Q: What surface does this 92-residue minibinder cover on its target, a DNA-binding XRE family transcriptional regulator from Myroides?

Target: MSVVSKIKRYREARNFTQNYMAEQLDISQNTYSKIESGTIKLTVDRLEQISDLLNVPIEDILSSSDDQHFNFHNSTIEKFYGYIENIQEDNKELLNTTIQILNEQINYLRKENENLIAIISKNNRD

Starting binder: SLSSISARQYAEARLEFARLMGADVVAEDPDISEAEVQEALGPSPELAEIFRQALEAALAGDLTEARRLGWEYKRALRRRVRELRRERRRRQ

Folding the sequences together gives this model.
């Protein structure tokens, strides 16, 4: 059974009209009718909205791997998520580099302080 | 959290999010033009707030919540397109 046919079956089982679905999804009834007929492509994001509205796990809608009557658009929220992950990695790398530089300065200043203390201690003995 | 990114990073993320969500609406809704989406992407407190929440979810690693907020953003964007269409018709 195709994804579209399952969506229609679940909608009818809940006594939801196409107009009700369209209203809840905030699209025209004409657009919703084209979704159920397979005339327009369904994104993963849209399918998840329909899954939530029908209270059916998306896995149940997609239960057959042999039922490939649609092409889904790639989800763009995952592209945004990846974009944010890249920012976080770049910021982490910058922070780690800054910490490394500061540690090198701390070590240098420690050595300079130890040298000065040694000079002072030698002068006091003499 | 939002303190983990710069103001420049925030502004760039907002533009990228709007670009991606607007492209989805155009691809998902044959009745909506790219020009209508660009008009609806104009300044909006509602869209700005949804973006802020989506960014917070993404920074927290919560893809499930980021997805839900992406859907909310697209829903709000479609609503703005319809509002702008109604305004044009009422003034005619």
């Amino acid at each position: 059974m195709s994804v579209v046919s399952k969506i229609k079956r679940y909608r009818e089982a809940r006594n939801f009209t196409q107009n009700y679905m369209a209203e809840q999804l905030d699209i025209s009834q004409n657009t919703y009718s084209k979704i159920e007929s397979g005339t327009i492509k369904l994104t993963v994001d849209r399918l998840e909205q329909i899954s939530d509205l029908l209270n059916v796990p998306i896995e149940d809608i997609l239960s057959s791997s042999d039922d490939q009557h649609f092409n889904f658009h790639n989800s763009t929220i995952e592209k945004f998520y990846g974009y944010i992950e890249n920012i976080q990695e770049d910021n982490k790398e910058l922070l780690n580099t800054t910490i490394q530089i500061l540690n090198e300065q701390i070590n240098y200043l420690r050595k300079e302080n130890e040298n000065l203390i040694a000079i002072i201690s030698k002068n006091n003995r003499d | 959290s939002l303190s983990s990114i710069s103001a420049r990073q925030y502004a760039e993320a907002r533009l990228e999010f709007a670009r991606l969500m607007g492209a989805d609406v155009v691809a998902e809704d044959p009745d909506i033009s790219e020009a209508e989406v660009q008009e609806a992407l104009g300044p909006s407190p509602e869209l700005a707030e949804i973006f802020r929440q989506a960014l917070e979810a993404a920074l927290a690693g919560d893809l499930t919540e980021a997805r839900r907020l992406g859907w909310e953003y697209k829903r709000a964007l479609r609503r703005r397109v319809r509002e702008l269409r109604r305004e044009r018709r009422r003034r005619q």

A: It lies over a largely hydrophobic stretch of the target that includes I77, F80, Y81, Y83 and I84, and a polar patch around the target's D26, T43, D45 and R46. All structures and outcomes here are computed, with no experimental check. Each variant is compared with the baseline, the best design up to that point.

Q: What is the expected outcome of L55M+G61I in the binder?

A: Binding is predicted to diminish. M55 keeps the leucine's contact with target I84 and also reaches F80. I61 rests against target Y81, but the glycine's backbone hydrogen bond to that residue disappears, as does the one from binder L59 to target Q88. A branched side chain may suit this loop poorly, though either replacement could be responsible.

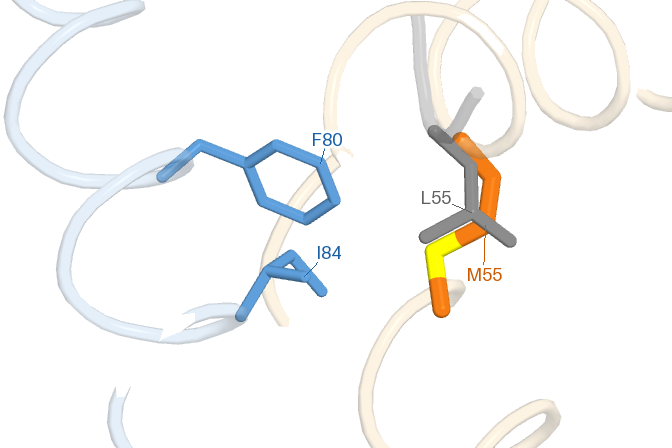
L55M beside target F80 and I84, with the old side chain gray, the new one orange and target residues blue. Throughout, dashed lines are the polar contacts of just the one model drawn; the description keeps to bonds found in a majority of the models.

Q: Is L20Q+R82H a gain, a loss or a wash?

A: A predicted loss, with no reliable placement of the binder. L20 lies against target T76, K79 and F80 in the baseline, while R82 forms a salt bridge with target D26. Glutamine is more polar than leucine and histidine is mostly uncharged, so both contacts plausibly suffer.

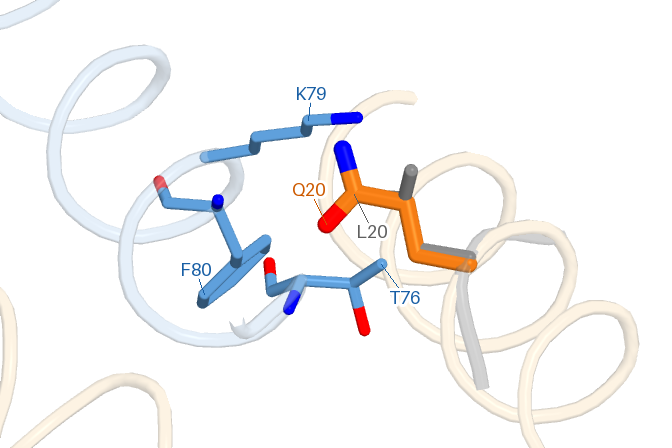
L20Q with target T76, K79 and F80.

Q: Is A58Y+R67L expected to make the binder stick better?

A: No, predicted binding is worse, and the docking becomes uncertain. Tyrosine may crowd the spot where the small A58 meets target I84. Leucine could preserve R67's nonpolar contact with target I77, but not its salt bridge with E78.

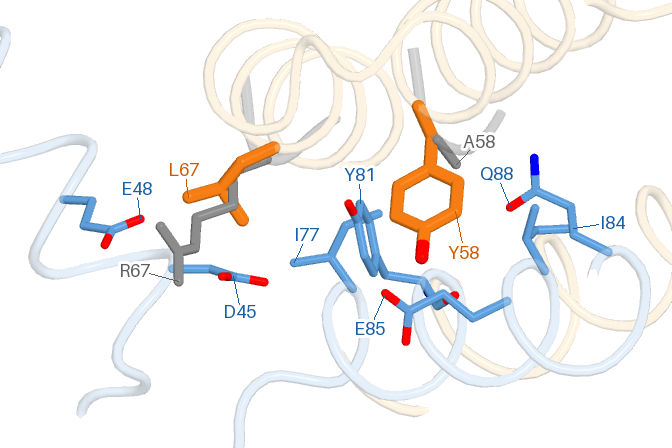
A58Y+R67L laid onto the earlier pose, near target E48, I77, Y81 and I84.

Q: Evaluate E28Q+L59M+W71R: better, worse or equivalent?

A: A far worse binder in the prediction, with no dependable pose. Glutamine removes the charge that pairs E28 with target R46. The other replacements alter L59, which touches target I84 and Q88, and the W71 ring against target Q49. Their effects cannot be separated.

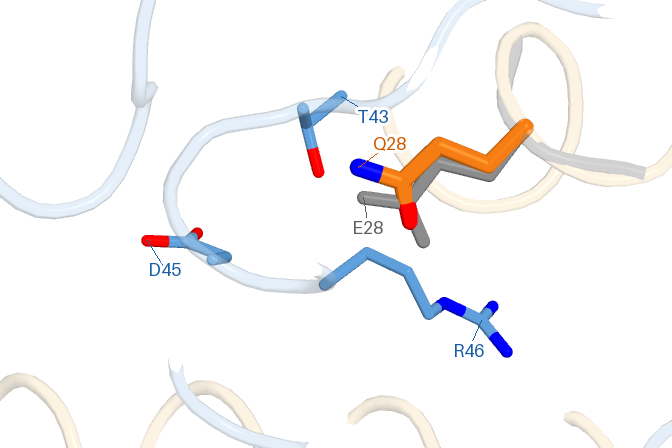
E28Q laid onto the earlier pose, beside target T43, D45 and R46.

Q: Does A7P+A66L show enhanced predicted affinity over the baseline?

A: Yes, predicted affinity is enhanced, and this becomes the baseline. A66 only grazes target I77, whereas leucine reaches I77, F80 and Y81, plausibly filling a hydrophobic gap. Position 7 has no lasting contact either way, but proline could stiffen its loop. The pose also shifts, and binder E28 leaves target T43.

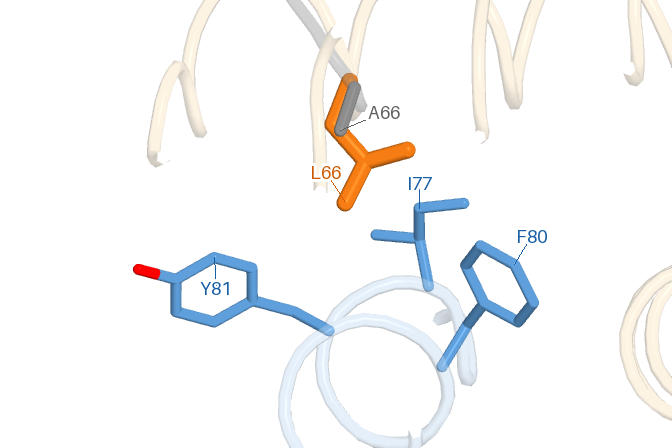
A66L with target I77, F80 and Y81, the old binder laid onto the new pose.

Q: What should I expect from A11E+R14Q+G61A?

A: Predicted binding is much weaker, and the complex is poorly defined. Neither A11 nor R14 holds a steady contact in the baseline, and G61 just brushes target Y81, so contacts explain little. Alanine might restrict a loop that needs glycine's flexibility.

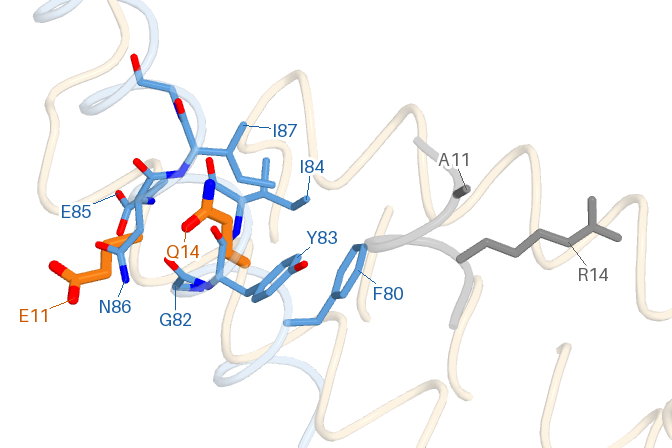
R14Q and A11E laid onto the earlier pose, near target Y83, I84 and I87.

Q: Gain, loss or wash for S4R+E28D+G70R?

A: A computed loss. R4 keeps the backbone hydrogen bond to target N91. D28 trades packing against target V44 and H73 for a salt bridge with R46, and R70, where glycine made little contact, pairs with target D45 and reaches T76 and I77. But the pose moves, and binder A13 and F17 lose target F80 and I77, respectively. The new charge pairs may not repay that lost packing.

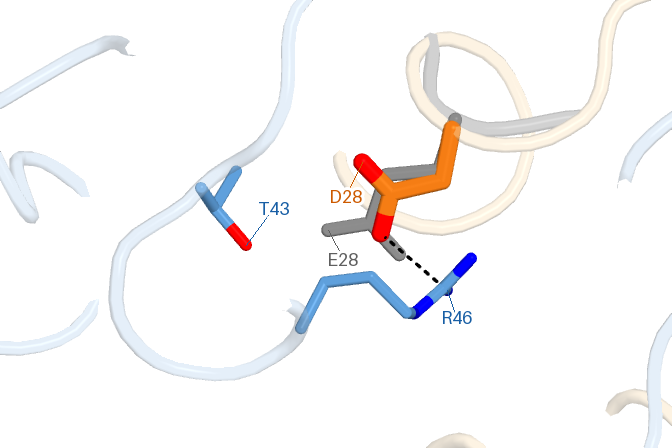
E28D with target T43 and R46, the old binder laid onto the new pose.

Q: Is I5V+R14Q+M21K predicted to tighten binding?

A: Yes, modelled binding improves, and these replacements are carried forward. Where M21 touches target I77, K21 forms a salt bridge with D45 and a hydrogen bond to T76. A positive charge plausibly suits this acidic spot, especially as the shifted pose brings binder D24 close to target D45. Binder E28 also regains its hydrogen bond to target T43. V5, like the isoleucine, skims target I87 and N91, and Q14 has no steady partner.

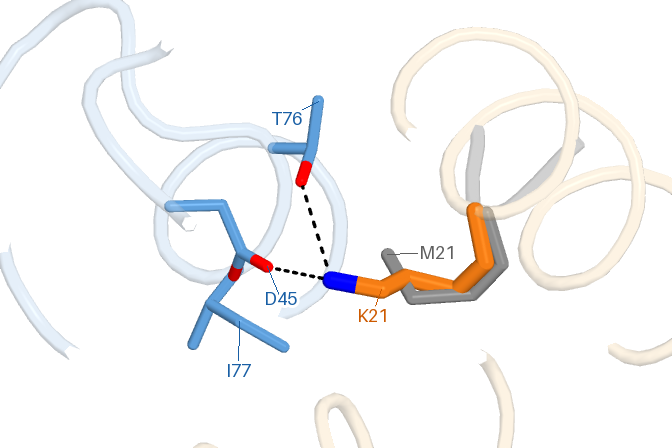
M21K with target D45, T76 and I77, the old binder laid onto the new pose.

Q: Is A13P+D24H+E28Q better, worse or equivalent?

A: Much worse, as predicted binding goes. Residue 13 moves from target F80 to Y83, and proline may distort the first helix. H24 still touches target T76 but loses the hydrogen bond. Q28 gives up E28's bonds to target T43 and R46 and hardly reaches E48. Both acids sit near target D45 in the baseline, so removing that repulsion apparently does not offset the damage.

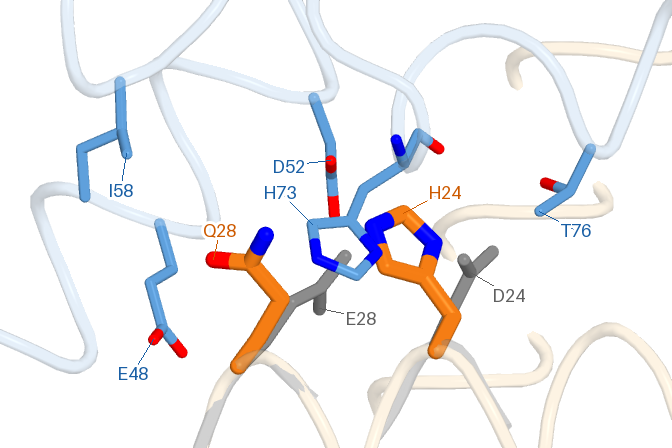
E28Q and D24H near target E48, H73 and T76, the old binder laid onto the new pose.

Q: Is modelled affinity enhanced with F17Y+D24Y+L66Y?

A: No, predicted affinity falls sharply, and no trustworthy pose emerges. F17 meets target F80, and L66 nestles among target I77, F80 and Y81, where tyrosine hydroxyls could be costly to bury. Y24 also puts a bulky ring in place of the aspartate that bonds to target T76.

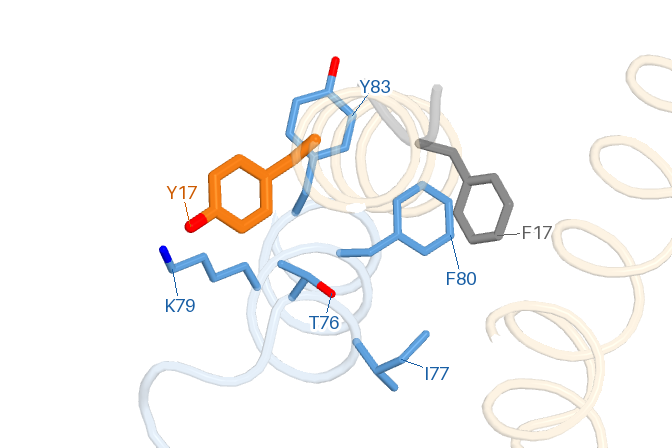
F17Y laid onto the earlier pose, near target I77, F80 and Y83.

Q: What outcome is expected for A58F+W71N?

A: Computed binding is greatly diminished, with the binder's position unresolved. A58 sits against target F80 and I84, and a ring may not fit there, as with the earlier tyrosine. Asparagine is too small to cover W71's footprint across target E48, Q49 and D52.

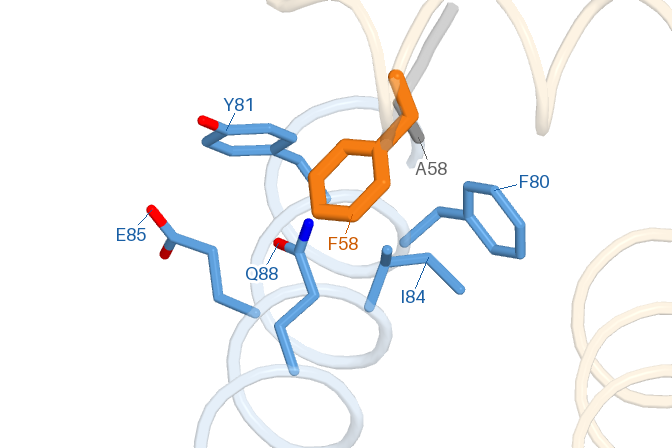
A58F laid onto the earlier pose, near target F80, Y81 and I84.

Q: Quick check on E28D+L63V+L66I: gain, loss or wash?

A: A large predicted loss, without a credible docked structure. Aspartate shortens E28's reach toward target T43 and R46. Valine and isoleucine branch close to the backbone, so they may fit target Y81 and its neighbours less well than the leucines do. Even conservative replacements change shape.

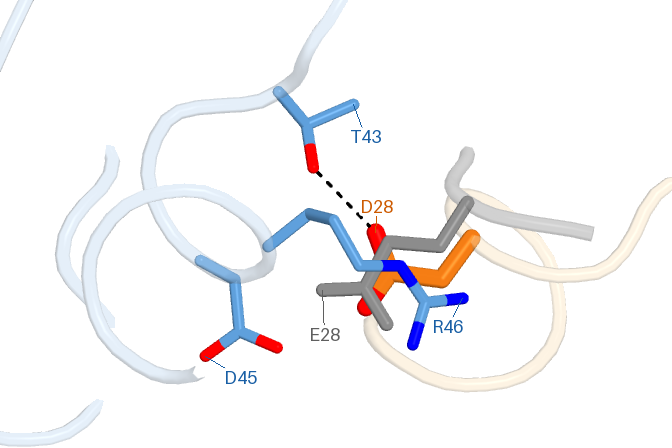
E28D with target T43, D45 and R46.

Q: Is S4I+V5Q+D24H expected to help the binder hold on?

A: No, computed binding is far worse, and the arrangement is uncertain. S4 bonds to target N91 through its backbone and V5 hardly touches target I87 or N91, so their contacts offer little explanation. D24H again removes the carboxylate beside target T76, which makes it a suspect without isolating it.

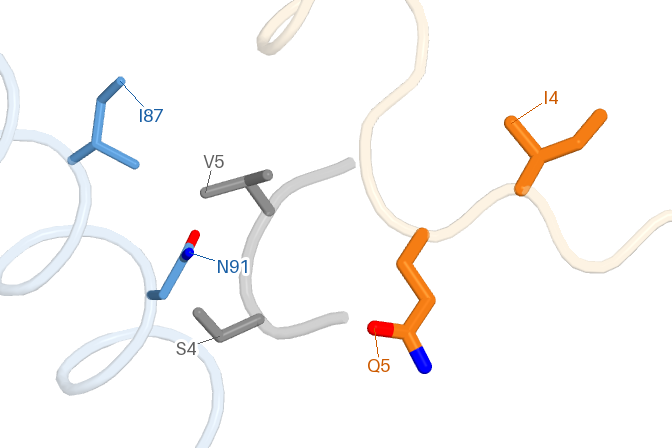
S4I and V5Q laid onto the earlier pose, beside target I87 and N91.

Q: How does K21M+L66F rate against the baseline?

A: A far worse binder by prediction. M21 loses the lysine's salt bridge to target D45 and hydrogen bond to T76. F66 touches the same target I77, F80 and Y81 as leucine, but binder F51 comes away from target F80. This supports a role for K21, although the larger ring may also disturb packing.

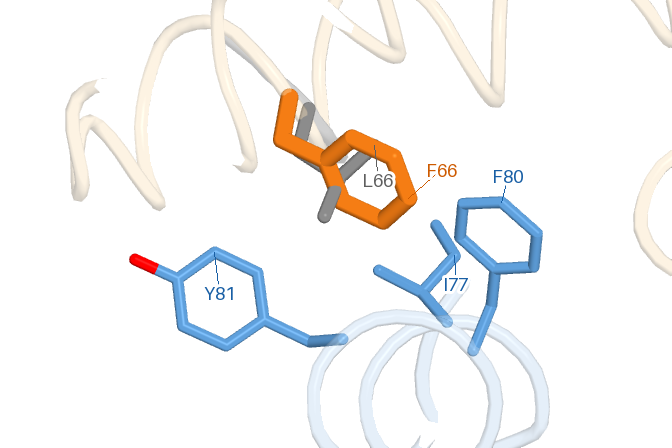
L66F with target I77, F80 and Y81.

Q: Does A11E+E12P+E72A raise computed affinity?

A: Yes, predicted affinity rises, giving a new baseline. Unlike the alanine, E11 lies against target T98 and I101. P12 merely grazes target Y83, as the glutamate does, and position 72 stays free of steady contacts. The binder's N-terminal segment leaves target I87 and N91: P7 now meets target Y108, R8 pairs with target E112, and Q9's backbone bonds to target Q105. Proline at the start of the helix may help redirect this segment. With A11E and R14Q both now retained, G61A looks the likelier cause of their earlier setback, though the background differs.

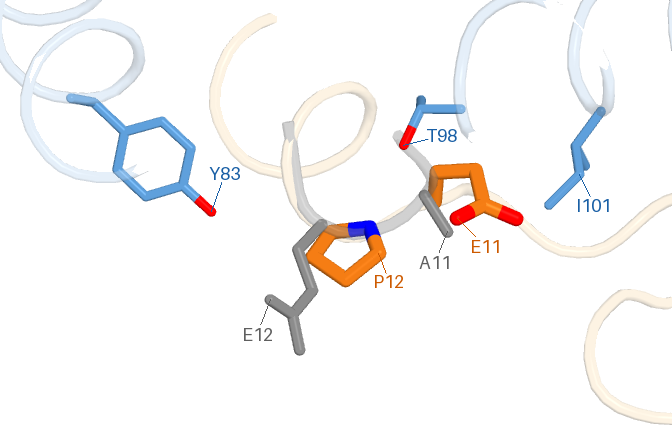
A11E and E12P with target Y83, T98 and I101, the old binder laid onto the new pose.

Q: What is the likely outcome of Q14R+E16D+L63M?

A: Binding is predicted to be far weaker. Q14 now touches target L102 and hydrogen-bonds to Q105, and arginine keeps neither contact. The shorter D16 largely loses the glutamate's contact with target Y83, while M63 stays on target Y81. Binder P7, R8 and Q9 also lose their new partners, suggesting that the N-terminal arrangement is easily upset.

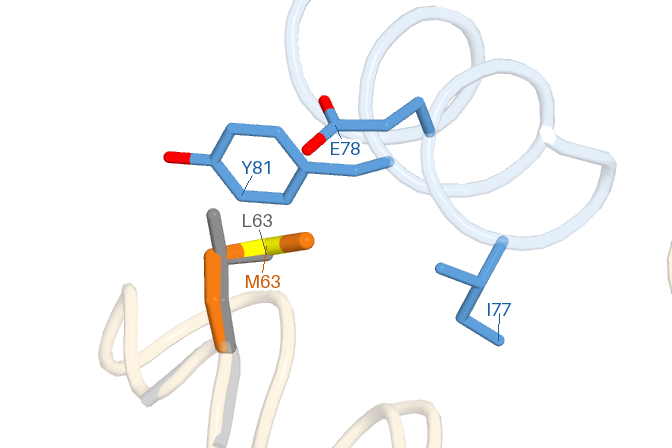
L63M with target I77, E78 and Y81.

Q: Does D24S+E28Q+F51M come out as a gain, a loss or a wash?

A: A heavy predicted loss, with no settled binding mode. The acids that bond to target T76, T43 and R46 both become neutral. Methionine also replaces the F51 ring, which touches target F80 and L102, so polar and hydrophobic contacts may weaken together.

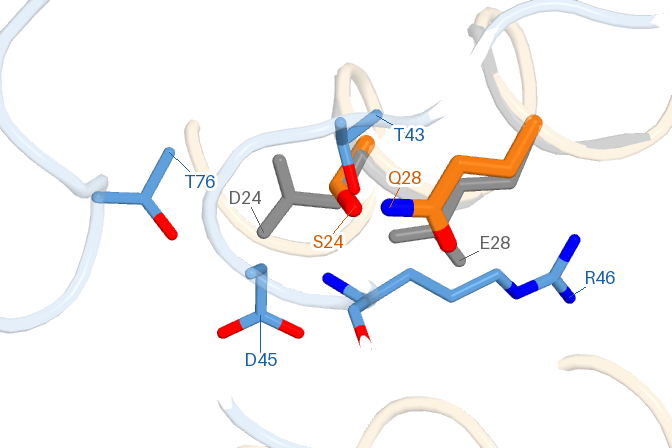
E28Q and D24S laid onto the earlier pose, with target T43, D45, R46 and T76.

Q: Is the binder predicted to stick better with R8I+A13G+F17Y?

A: No, expected binding is much worse, and the pose is unreliable. Isoleucine cannot form R8's salt bridge to target E112. A13 only skirts target F80, Y83 and I84, but glycine may loosen its helix, and Y17 again adds a hydroxyl near target F80.

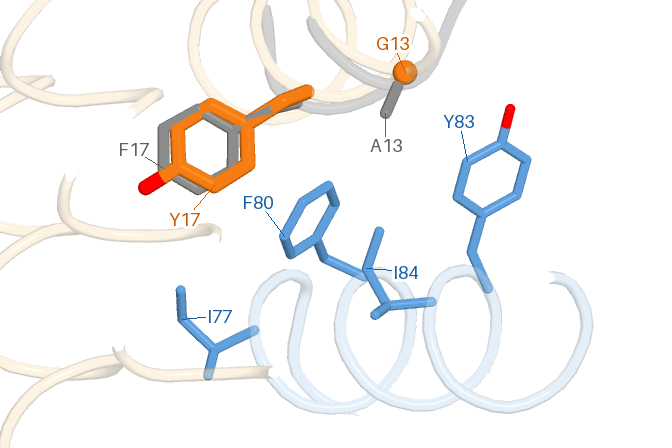
A13G and F17Y laid onto the earlier pose, near target I77, F80, Y83 and I84.

Q: Which design comes out best overall?

A: The one carrying I5V+A7P+A11E+E12P+R14Q+M21K+A66L+E72A. It is predicted to bind far better than the start, and its interface is modelled with confidence.

Final binder: SLSSVSPRQYEPAQLEFARLKGADVVAEDPDISEAEVQEALGPSPELAEIFRQALEAALAGDLTELRRLGWAYKRALRRRVRELRRERRRRQ

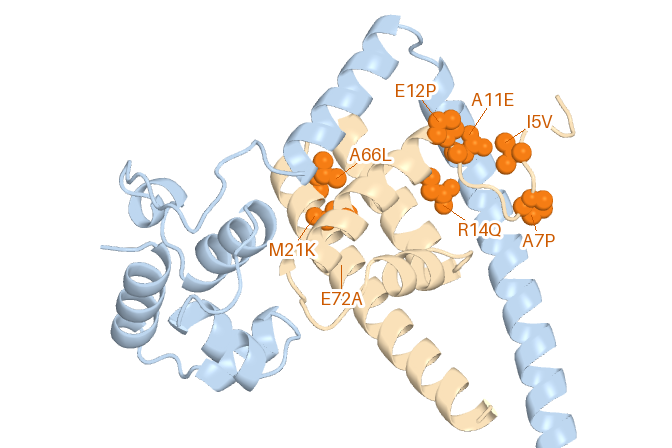
The final complex, with the target pale blue, the binder pale orange and side chains that differ from the start as orange spheres.

Q: What does this target want from a binder?

A: The predictions favor well-fitted nonpolar side chains over target I77, F80, Y81 and I84: binder F17, L20, F51, L55, L63 and L66, with a small A58 and a flexible G61 nearby. Around the polar patch, they favor binder K21 against target D45, D24 at target T76, E28 at target T43 and R46, and the broad W71 ring across target E48, Q49 and D52.

Further along the target, binder P7, R8, E11 and Q14 meet Y108, E112, I101 and Q105, respectively. Binder L59 adds packing against target L95, and binder E49 pairs with target R110.

Since replacements always come in groups, individual preferences remain inferences. With that limit, the predictions argue against rings at binder position 58, tyrosine at 17, aromatic or beta-branched residues at 66, replacing G61 or either acid at 24 and 28, and adding salt bridges at the expense of hydrophobic packing.